Side-chain chemistry at a minibinder interface with chorismate pyruvate-lyase

A surface that mixes exposed leucines and a proline with arginines and polar amides poses an awkward chemical problem: a partner has to cover the greasy groups without stranding the polar ones away from water. Such is our site on a probable chorismate pyruvate-lyase from Nitrosomonadaceae. Every structure and binding outcome described here comes from computational prediction, and none has been measured.

Target sequence: MKANPPLAWHPVPVSAPVNLRWWLMHQESLTRLLQAHCEHFRVEPVFQTLATACIDELEVMNLRRQNQVLVREVYLRCNETPVVFAHSIVKKEHLRGAWRGLSRLGNRSLGTMLFTNPLIQRTPLAFKKLKPHHPLFERACKQLQMRPINLWARRSLFILLRQPILVTEVFLPAIHQL

Starting minibinder, 70 residues: NFDFDDIDGEEYKKVVREVLKNQTEKKILETLDYWYKEVLESDEDDRKFALVILKAVAEFYEEYLKENNQ

Predicted complex (target, then binder):
């Protein structure tokens, strides 16, 4: 039985393993959570470019297919092993508004800004089991030695001054070792 | 289309009021502290934006004090 429709994201990660569900459902900063479970935590930016969004990001971000977004992708590494692939998008015009400076973030954690700015509001987490055909699956797997059958992801909007950024976090197999 | 020069300070005051209206004084002061640090730590363009937000939060805090101090 197929786990998810192509576009749907769900409020609960029903079929996720219990230990992974613990990570998926935490409401706190994933950066801080990983720092507490890793001896050496590091953010590695791997992609930052203006592009169009994935098809299942259009509705939640109120985008048309041709609209440009800044795409930022990073690996979150624990003792140099990638444990999370993070994919963030923000409308191009919001880089001159609430999200100015995002393009200059470099190696700094987006999560730190998102959870320390008191004006930021967050939508509830949504979850998806990614299959190989999902655009983020291939992107997340680029630095993995072995390709998993599927990957679990979560996402939410962070809204600053009515301007959203969508943050998607794909949990990689090594997270199970923490 | 929207840039710093087109941003109306009254619009930001409205958004700040929406976010902070049911928050504690501690939270409001933490918001002031955050945006003050943004002013100190940002380059010129980001500083101008941070200052607009800091002013909005400060004006909200003044209103808060009037309502809570009679």
């Amino acid at each position: 039985m197929k786990a998810n429709p192509p576009l749907a994201w769900h409020p609960v990660p029903v079929s996720a393993p219990v230990n992974l569900r613990w990570w998926l459902m935490h409401q706190e900063s994933l950066t801080r959570l990983l720092q507490a479970h890793c001896e050496h935590f590091r953010v590695e930016p791997v992609f930052q470019t203006l592009a169009t969004a994935c098809i299942d990001e259009l509705e939640v971000m109120n985008l048309r297919r041709q609209n440009q977004v800044l795409v930022r992708e990073v690996y979150l590494r624990c003792n140099e092993t990638p444990v999370v692939f993070a994919h963030s998008i923000v409308k191009k015009e919001h880089l001159r508004g609430a999200w100015r400076g995002l393009s200059r973030l470099g190696n700094r954690s987006l999560g730190t800004m998102l959870f320390t700015n008191p004006l930021i509001q967050r939508t509830p987490l949504a979850f998806k089991k990614l299959k190989p055909h999902h655009p983020l699956f291939e992107r997340a797997c680029k630095q993995l030695q072995m390709r998993p059958i599927n990957l679990w992801a979560r996402r939410s909007l962070f809204i600053l001054l009515r301007q959203p950024i969508l943050v998607t976090e794909v949990f990689l197999p090594a997270i199970h070792q923490l | 289309n929207f840039d710093f020069d087109d941003i109306d300070g009254e619009e930001y005051k409205k958004v700040v009021r929406e976010v902070l209206k049911n928050q504690t004084e501690k939270k409001i002061l933490e918001t002031l502290d955050y945006w003050y640090k943004e002013v100190l730590e940002s380059d010129e363009d980001d500083r101008k934006f941070a200052l607009v937000i800091l002013k909005a939060v400060a004006e909200f805090y003044e209103e808060y004090l009037k309502e809570n101090n009679q």

The binder meets this site, which is mostly loops, with three helices. Helix 1 lies against the target's Leu119, Leu161 and Arg162, helix 2 follows the stretch from Thr116 to Leu119, and helix 3 reaches Leu161 and the loop carrying Gly97, Ala98, Arg100 and Arg104. Throughout, residues numbered above 70 are the target's and the rest are the binder's. Each trial modifies the incumbent, the best design so far.

Trial 1 is Val15→Ala + Trp35→Tyr. Val15, in helix 1, rests against the target's Leu161 and Arg162, and Trp35, in helix 2, against Asn117 and Leu119. After these substitutions, the binder shows a large predicted gain in affinity over the starting design, and the variant becomes the incumbent. Ala15 keeps both neighbours, Tyr35 hydrogen-bonds to Asn117 while still covering Leu119, and Val19 now reaches Gln121. Smaller side chains may let the helices settle closer, though neither substitution can be credited alone.

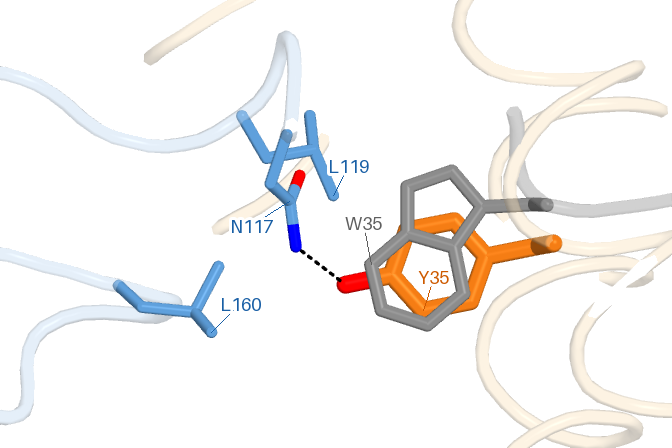
Trp35→Tyr beside the target's Asn117 and Leu119, with the old side chain in gray, the new one in orange and target residues in blue. Here and below, any dashes link polar atoms that lie close in one sampled model; the text goes by what most predictions agree on, which may be fewer bonds.

Trial 2 makes Tyr12→Thr + Val19→Met in helix 1, where Tyr12 lies on Leu161 and Val19 touches Leu119 and Gln121. If this pair is introduced, binding is predicted to weaken greatly. Met19 adds contact with Leu160 and a backbone hydrogen bond to Gln121, but Thr12 scarcely reaches Leu161. Uncovering that leucine plausibly costs more than the methionine returns.

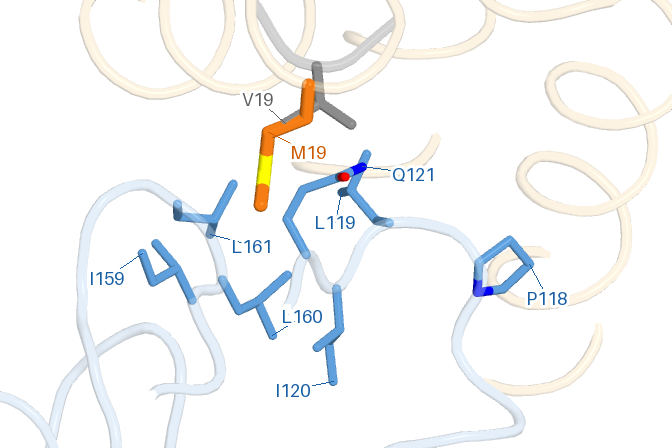
Val19→Met among the target's Leu119, Gln121 and Leu160.

Trial 3 combines Tyr12→Lys + Val16→Leu + Phe49→Tyr. Tyr12 covers Leu161, Val16 in the same helix grazes Leu119 and Leu161, and Phe49, in helix 3, sits against Gly97, Ala98 and Leu161. Per the model, the combination probably impairs recognition of the target. Lys12 still meets Leu161, and Leu16 settles on Leu119. Tyr49 gains Arg100 and a hydrogen bond to the Ala98 backbone but leaves Leu161, so poorer aromatic cover of that leucine may be the cause.

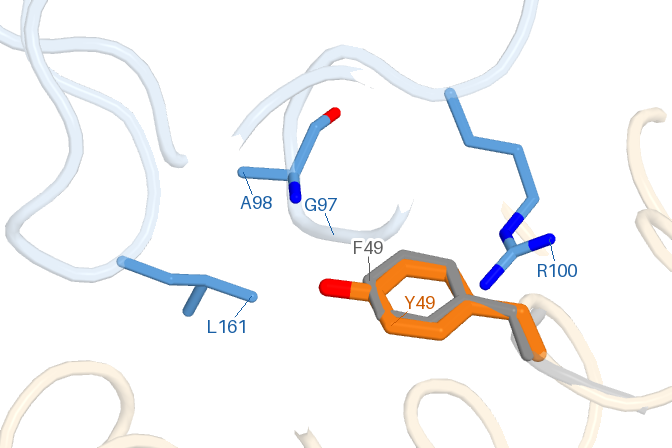
Phe49→Tyr with the target's Gly97, Ala98, Arg100 and Leu161.

Trial 4 is Glu11→Gln + Tyr34→Trp + Phe49→Tyr. Glu11, in helix 1, forms a salt bridge with Arg162; Tyr34, in helix 2, lies along Thr116, Asn117 and Pro118; and Phe49 spans Gly97, Ala98 and Leu161. With these changes, the complex is expected to form less readily. Trp34 reaches Met113 and hydrogen-bonds to Thr116, and Tyr49 bonds to the backbone of Gly97 and Ala98. However, Gln11 has no lasting partner and Tyr49 again leaves Leu161. New hydrogen bonds, which must displace bonds to water, apparently do not repay those losses.

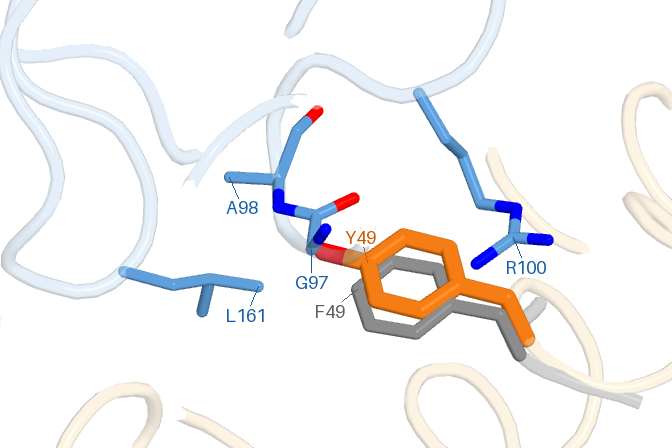
Phe49→Tyr shown with the target's Gly97 and Ala98, along with Arg100 and Leu161.

Trial 5 pairs Val16→Leu + Glu18→Tyr in helix 1. Val16 only brushes Leu119 and Leu161, while Glu18 makes another salt bridge to Arg162. After the change, the binder shows a computed loss in affinity relative to the incumbent. Leu16 rests on Leu119, but Tyr18 finds no stable hold on the target. The missing charge pair is a likely reason, although a cost from Leu16 cannot be excluded.

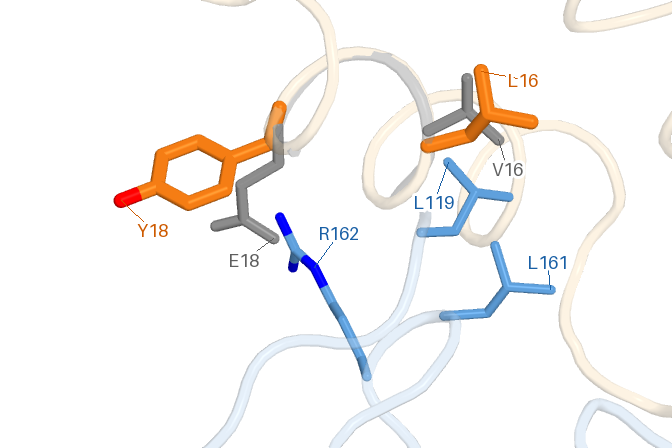
Val16→Leu + Glu18→Tyr with the target's Leu119, Leu161 and Arg162.

Trial 6 makes Glu11→Ile + Tyr35→Val + Ile53→Asp. Glu11 pairs with Arg162, Tyr35 engages Asn117 and Leu119, and Ile53, in helix 3, leans on Leu161. If all three are introduced, predicted binding weakens sharply. The binder can no longer be placed reliably, so there are no new contacts to read. A carboxylate beside a leucine is probably costly, as is removing the groups that made a salt bridge and a hydrogen bond.

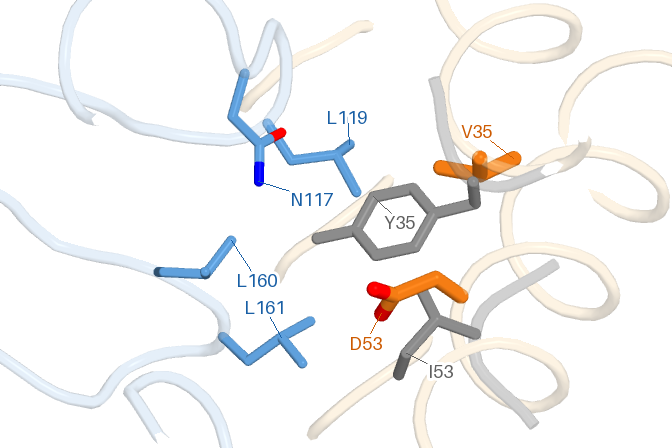
Ile53→Asp + Tyr35→Val with the target's Asn117, Leu119, Leu160 and Leu161.

Trial 7 is Val19→Phe + Tyr34→Trp. The valine touches Leu119 and Gln121, and the tyrosine lines Thr116 through Pro118. According to the model, the pair probably impairs recognition severely. The bound arrangement is again uncertain. Since Trp34 is accommodated in trial 4, crowding by Phe19 is the stronger suspect.

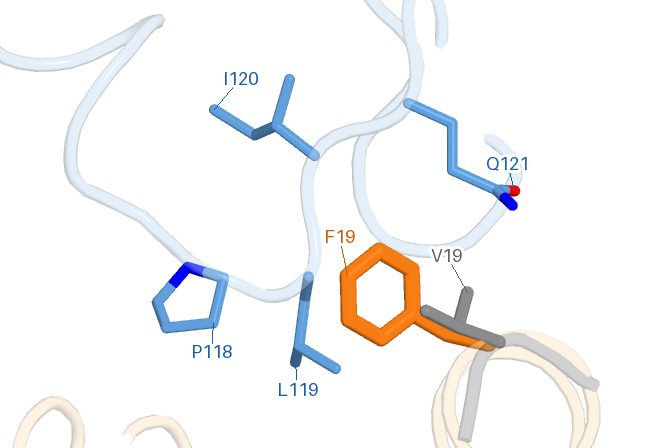
Val19→Phe, with the variant laid onto the earlier design's pose, near the target's Pro118, Leu119, Ile120 and Gln121.

Trial 8 brings together Glu18→Ile + Phe49→Tyr, replacing a salt-bridge partner of Arg162 and the ring against Gly97, Ala98 and Leu161. If the binder takes both, its complex is predicted to form much less readily. Ile18 makes no persistent contact, and Tyr49 once more exchanges Leu161 for a hydrogen bond to the Ala98 backbone. Both losses probably contribute, though neither substitution is tested alone.

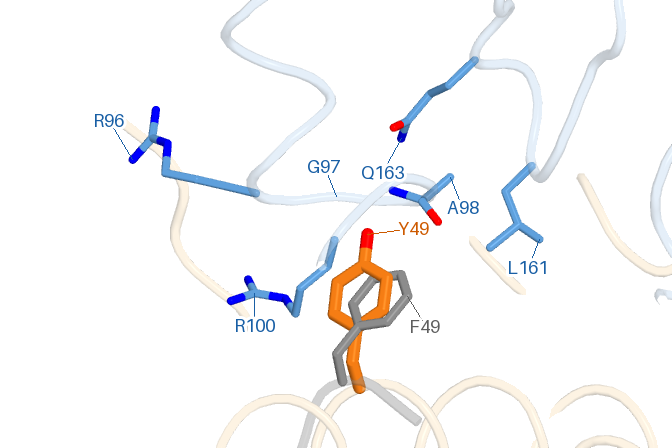
Phe49→Tyr amid the target's Gly97, Ala98, Arg100, Leu161 and Gln163.

Trial 9 is Val19→Thr + Thr31→Ala + Tyr34→Phe. Val19 meets Leu119 and Gln121, Thr31 in helix 2 touches Leu119, and Tyr34 covers Thr116 through Pro118. After these substitutions, the binder shows a predicted gain in affinity, and all three pass into the incumbent. Thr19 and Ala31 both touch Leu119, and Phe34 keeps the tyrosine's neighbours. Elsewhere Glu30 comes onto Pro118, while Asp46 loses its salt bridge to Arg100. Shedding hydroxyls from helix 2 may let it sit more comfortably on the loop, but the contacts do not single out a cause.

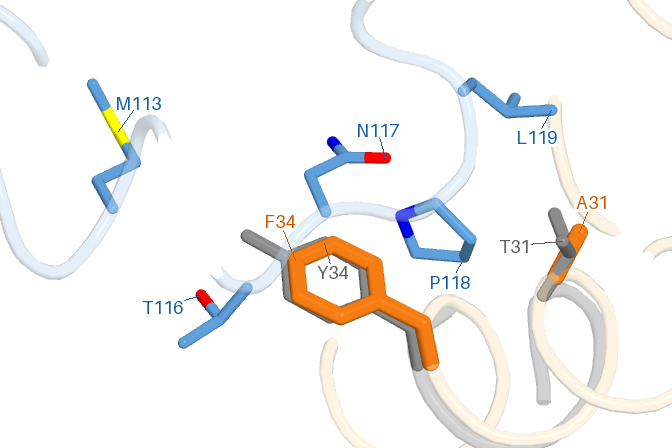
Tyr34→Phe + Thr31→Ala along the target's Thr116, Asn117, Pro118 and Leu119.

Trial 10 makes Ala15→Gln + Phe34→Met. Ala15 sits against Leu161 and Arg162, and Phe34 across Thr116, Asn117 and Pro118. With these introduced, binding is expected to weaken greatly. Gln15 keeps its neighbours and adds a hydrogen bond to Arg162, whereas Met34 retains only Asn117. A flexible chain seems a poor replacement for a flat ring here, and bulk at position 15 may also hurt.

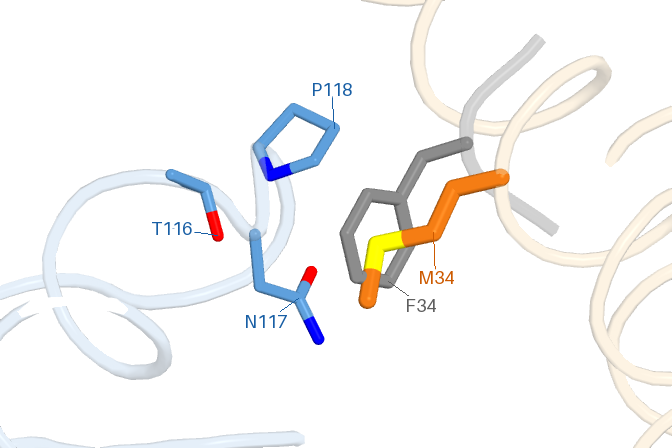
Phe34→Met beside the target's Thr116, Asn117 and Pro118.

Trial 11 tries Phe34→Leu + Ile53→Leu, changing the ring over Thr116 through Pro118 and the isoleucine on Leu161. Per the model, recognition probably suffers badly. No dependable bound geometry emerges. Both replacements are hydrophobic, which suggests that shape matters at one or both positions.

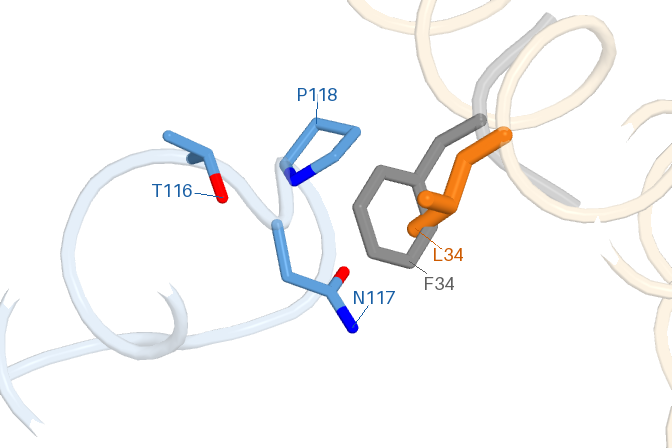
Phe34→Leu with the target's Thr116, Asn117 and Pro118.

Trial 12 is Leu20→Asn + Phe49→Met. Leu20, in helix 1, presses on Leu119, and in this incumbent Phe49 touches Gly97, Ala98, Arg100 and Leu161. So altered, the binder is predicted to form its complex far less readily. Its placement is too uncertain to assign contacts, but a polar amide by one leucine and a missing ring by the other could loosen both hydrophobic patches.

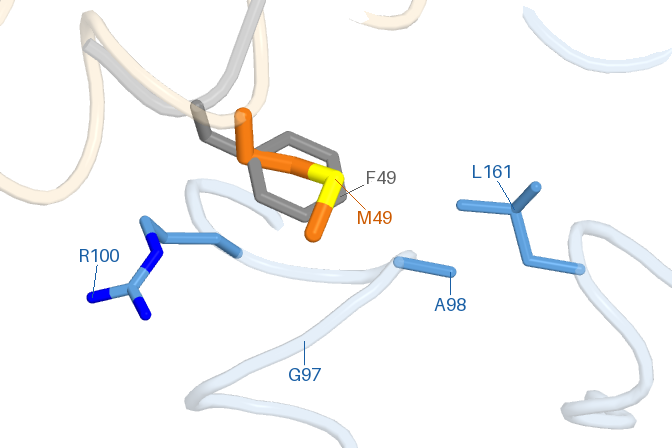
Phe49→Met with the target's Gly97, Ala98, Arg100 and Leu161.

Trial 13 makes Phe49→Trp + Val57→Ala in helix 3. Phe49 has the neighbours just described, and Val57 only skims Leu119. After the two substitutions, the binder shows a modelled loss in affinity. Trp49 keeps the same partners and Asp46 regains its salt bridge to Arg100, but Ala57 has no sustained contact and Tyr12 loses a hydrogen bond to Gln163. The larger ring may shift the binder, although these mixed changes do not clearly explain the result.

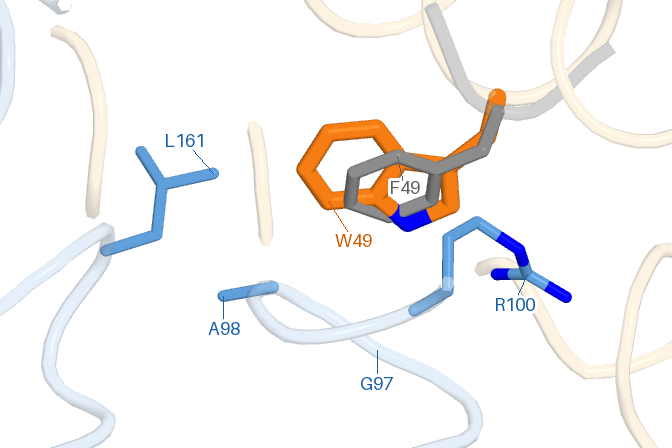
Phe49→Trp against the target's Gly97, Ala98, Arg100 and Leu161.

Trial 14 is Glu11→Tyr + Lys14→Gly in helix 1. Glu11 is salt-bridged to Arg162, which Lys14 only just reaches. If the pair is introduced, binding is predicted to improve, and this variant becomes the incumbent. Tyr11 lies against Arg162 and makes a backbone hydrogen bond with it, while Gly14 remains marginal. Aromatic rings pack well against arginine, and removing the lysine may ease charge repulsion; either could account for the gain.

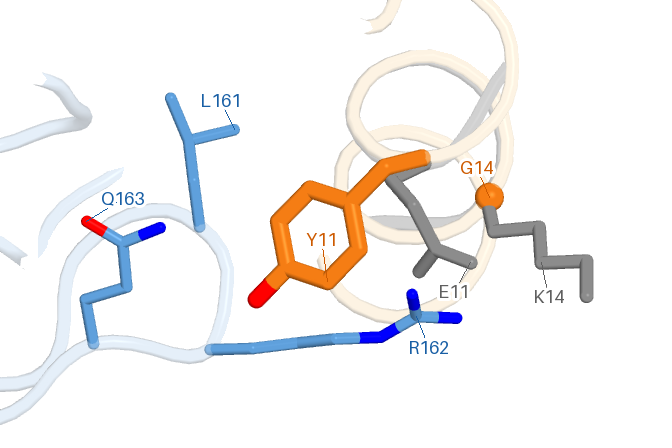
Glu11→Tyr + Lys14→Gly near the target's Leu161, Arg162 and Gln163.

Trial 15 combines Tyr12→His + Phe34→Asp. Tyr12 covers Leu161 and hydrogen-bonds to Gln163, and Phe34 lies over Thr116 through Pro118. In the model, this probably impairs recognition greatly. His12 preserves both interactions, but Asp34 touches only Pro118, and Tyr35 loses its packing against Asn117. Although Phe2 picks up the target's Arg96, putting a small charged group in place of the ring at position 34 looks like the main cost.

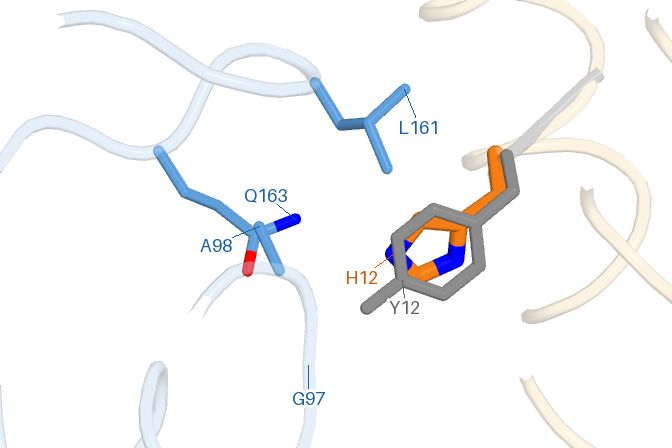
Tyr12→His with the target's Gly97, Ala98, Leu161 and Gln163.

Trial 16 is Ala15→Glu + Leu20→Phe. Ala15 is tucked against Leu161 and Arg162, and Leu20 against Leu119. If the binder undergoes both, the complex is expected to form much less readily. Glu15 makes a salt bridge with Arg162 and Phe20 stays on Leu119, yet Tyr11 loses its packing and hydrogen bond with Arg162, and Lys27 leaves Pro118. The larger side chains may make their own contacts by disrupting others.

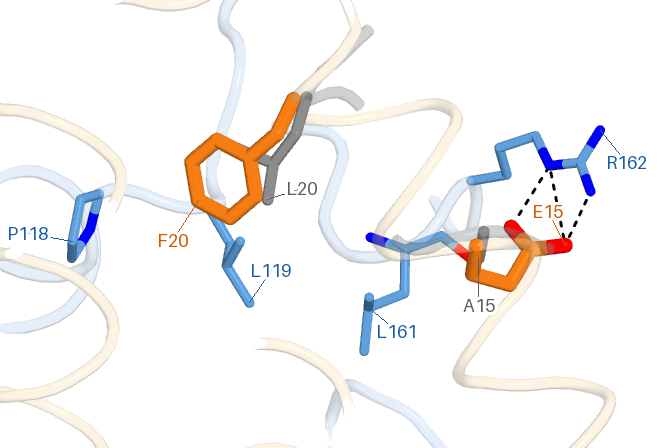
Ala15→Glu + Leu20→Phe with the target's Pro118, Leu119, Leu161 and Arg162.

The best design overall is the incumbent from trial 14, predicted to bind far better than the start and modelled with a confident interface. It carries Glu11→Tyr + Lys14→Gly + Val15→Ala + Val19→Thr + Thr31→Ala + Tyr34→Phe + Trp35→Tyr.

Final sequence: NFDFDDIDGEYYKGAVRETLKNQTEKKILEALDFYYKEVLESDEDDRKFALVILKAVAEFYEEYLKENNQ

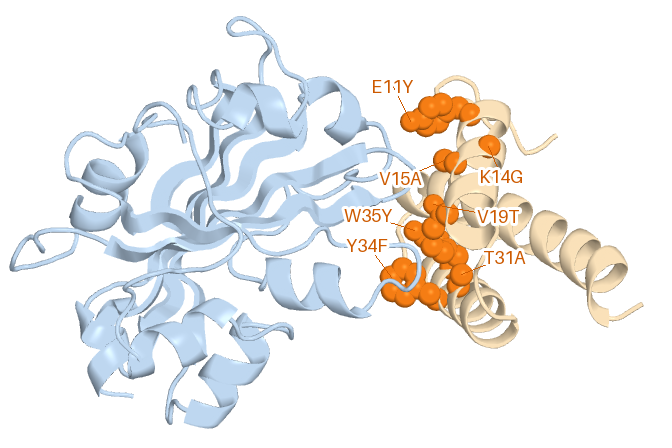
The whole final complex, with the target in pale blue, the binder in pale orange and the side chains that differ from the start as orange spheres.

Because the substitutions come in groups, preferences at single positions remain inferences. The predictions favor close, mostly hydrophobic cover of the target's Leu161 by the binder's Tyr12, Ala15, Phe49 and Ile53, and of its Leu119 by Thr19, Leu20, Ala31 and Tyr35, with positions 15, 19 and 31 kept small. They favor a phenyl ring at 34 across Thr116 to Pro118, and tyrosines at 12 and 35 that also hydrogen-bond to Gln163 and Asn117, respectively. For the target's arginines, they favor Tyr11 and the acidic Glu18 at Arg162, while Asp46, never varied, pairs with Arg104. They argue against bulk at 15 and 19, nonaromatic residues at 34, polar groups at 20 and 53, and replacing Glu18 or Phe49. Above all, they disfavor gaining a hydrogen bond or salt bridge at the expense of existing packing.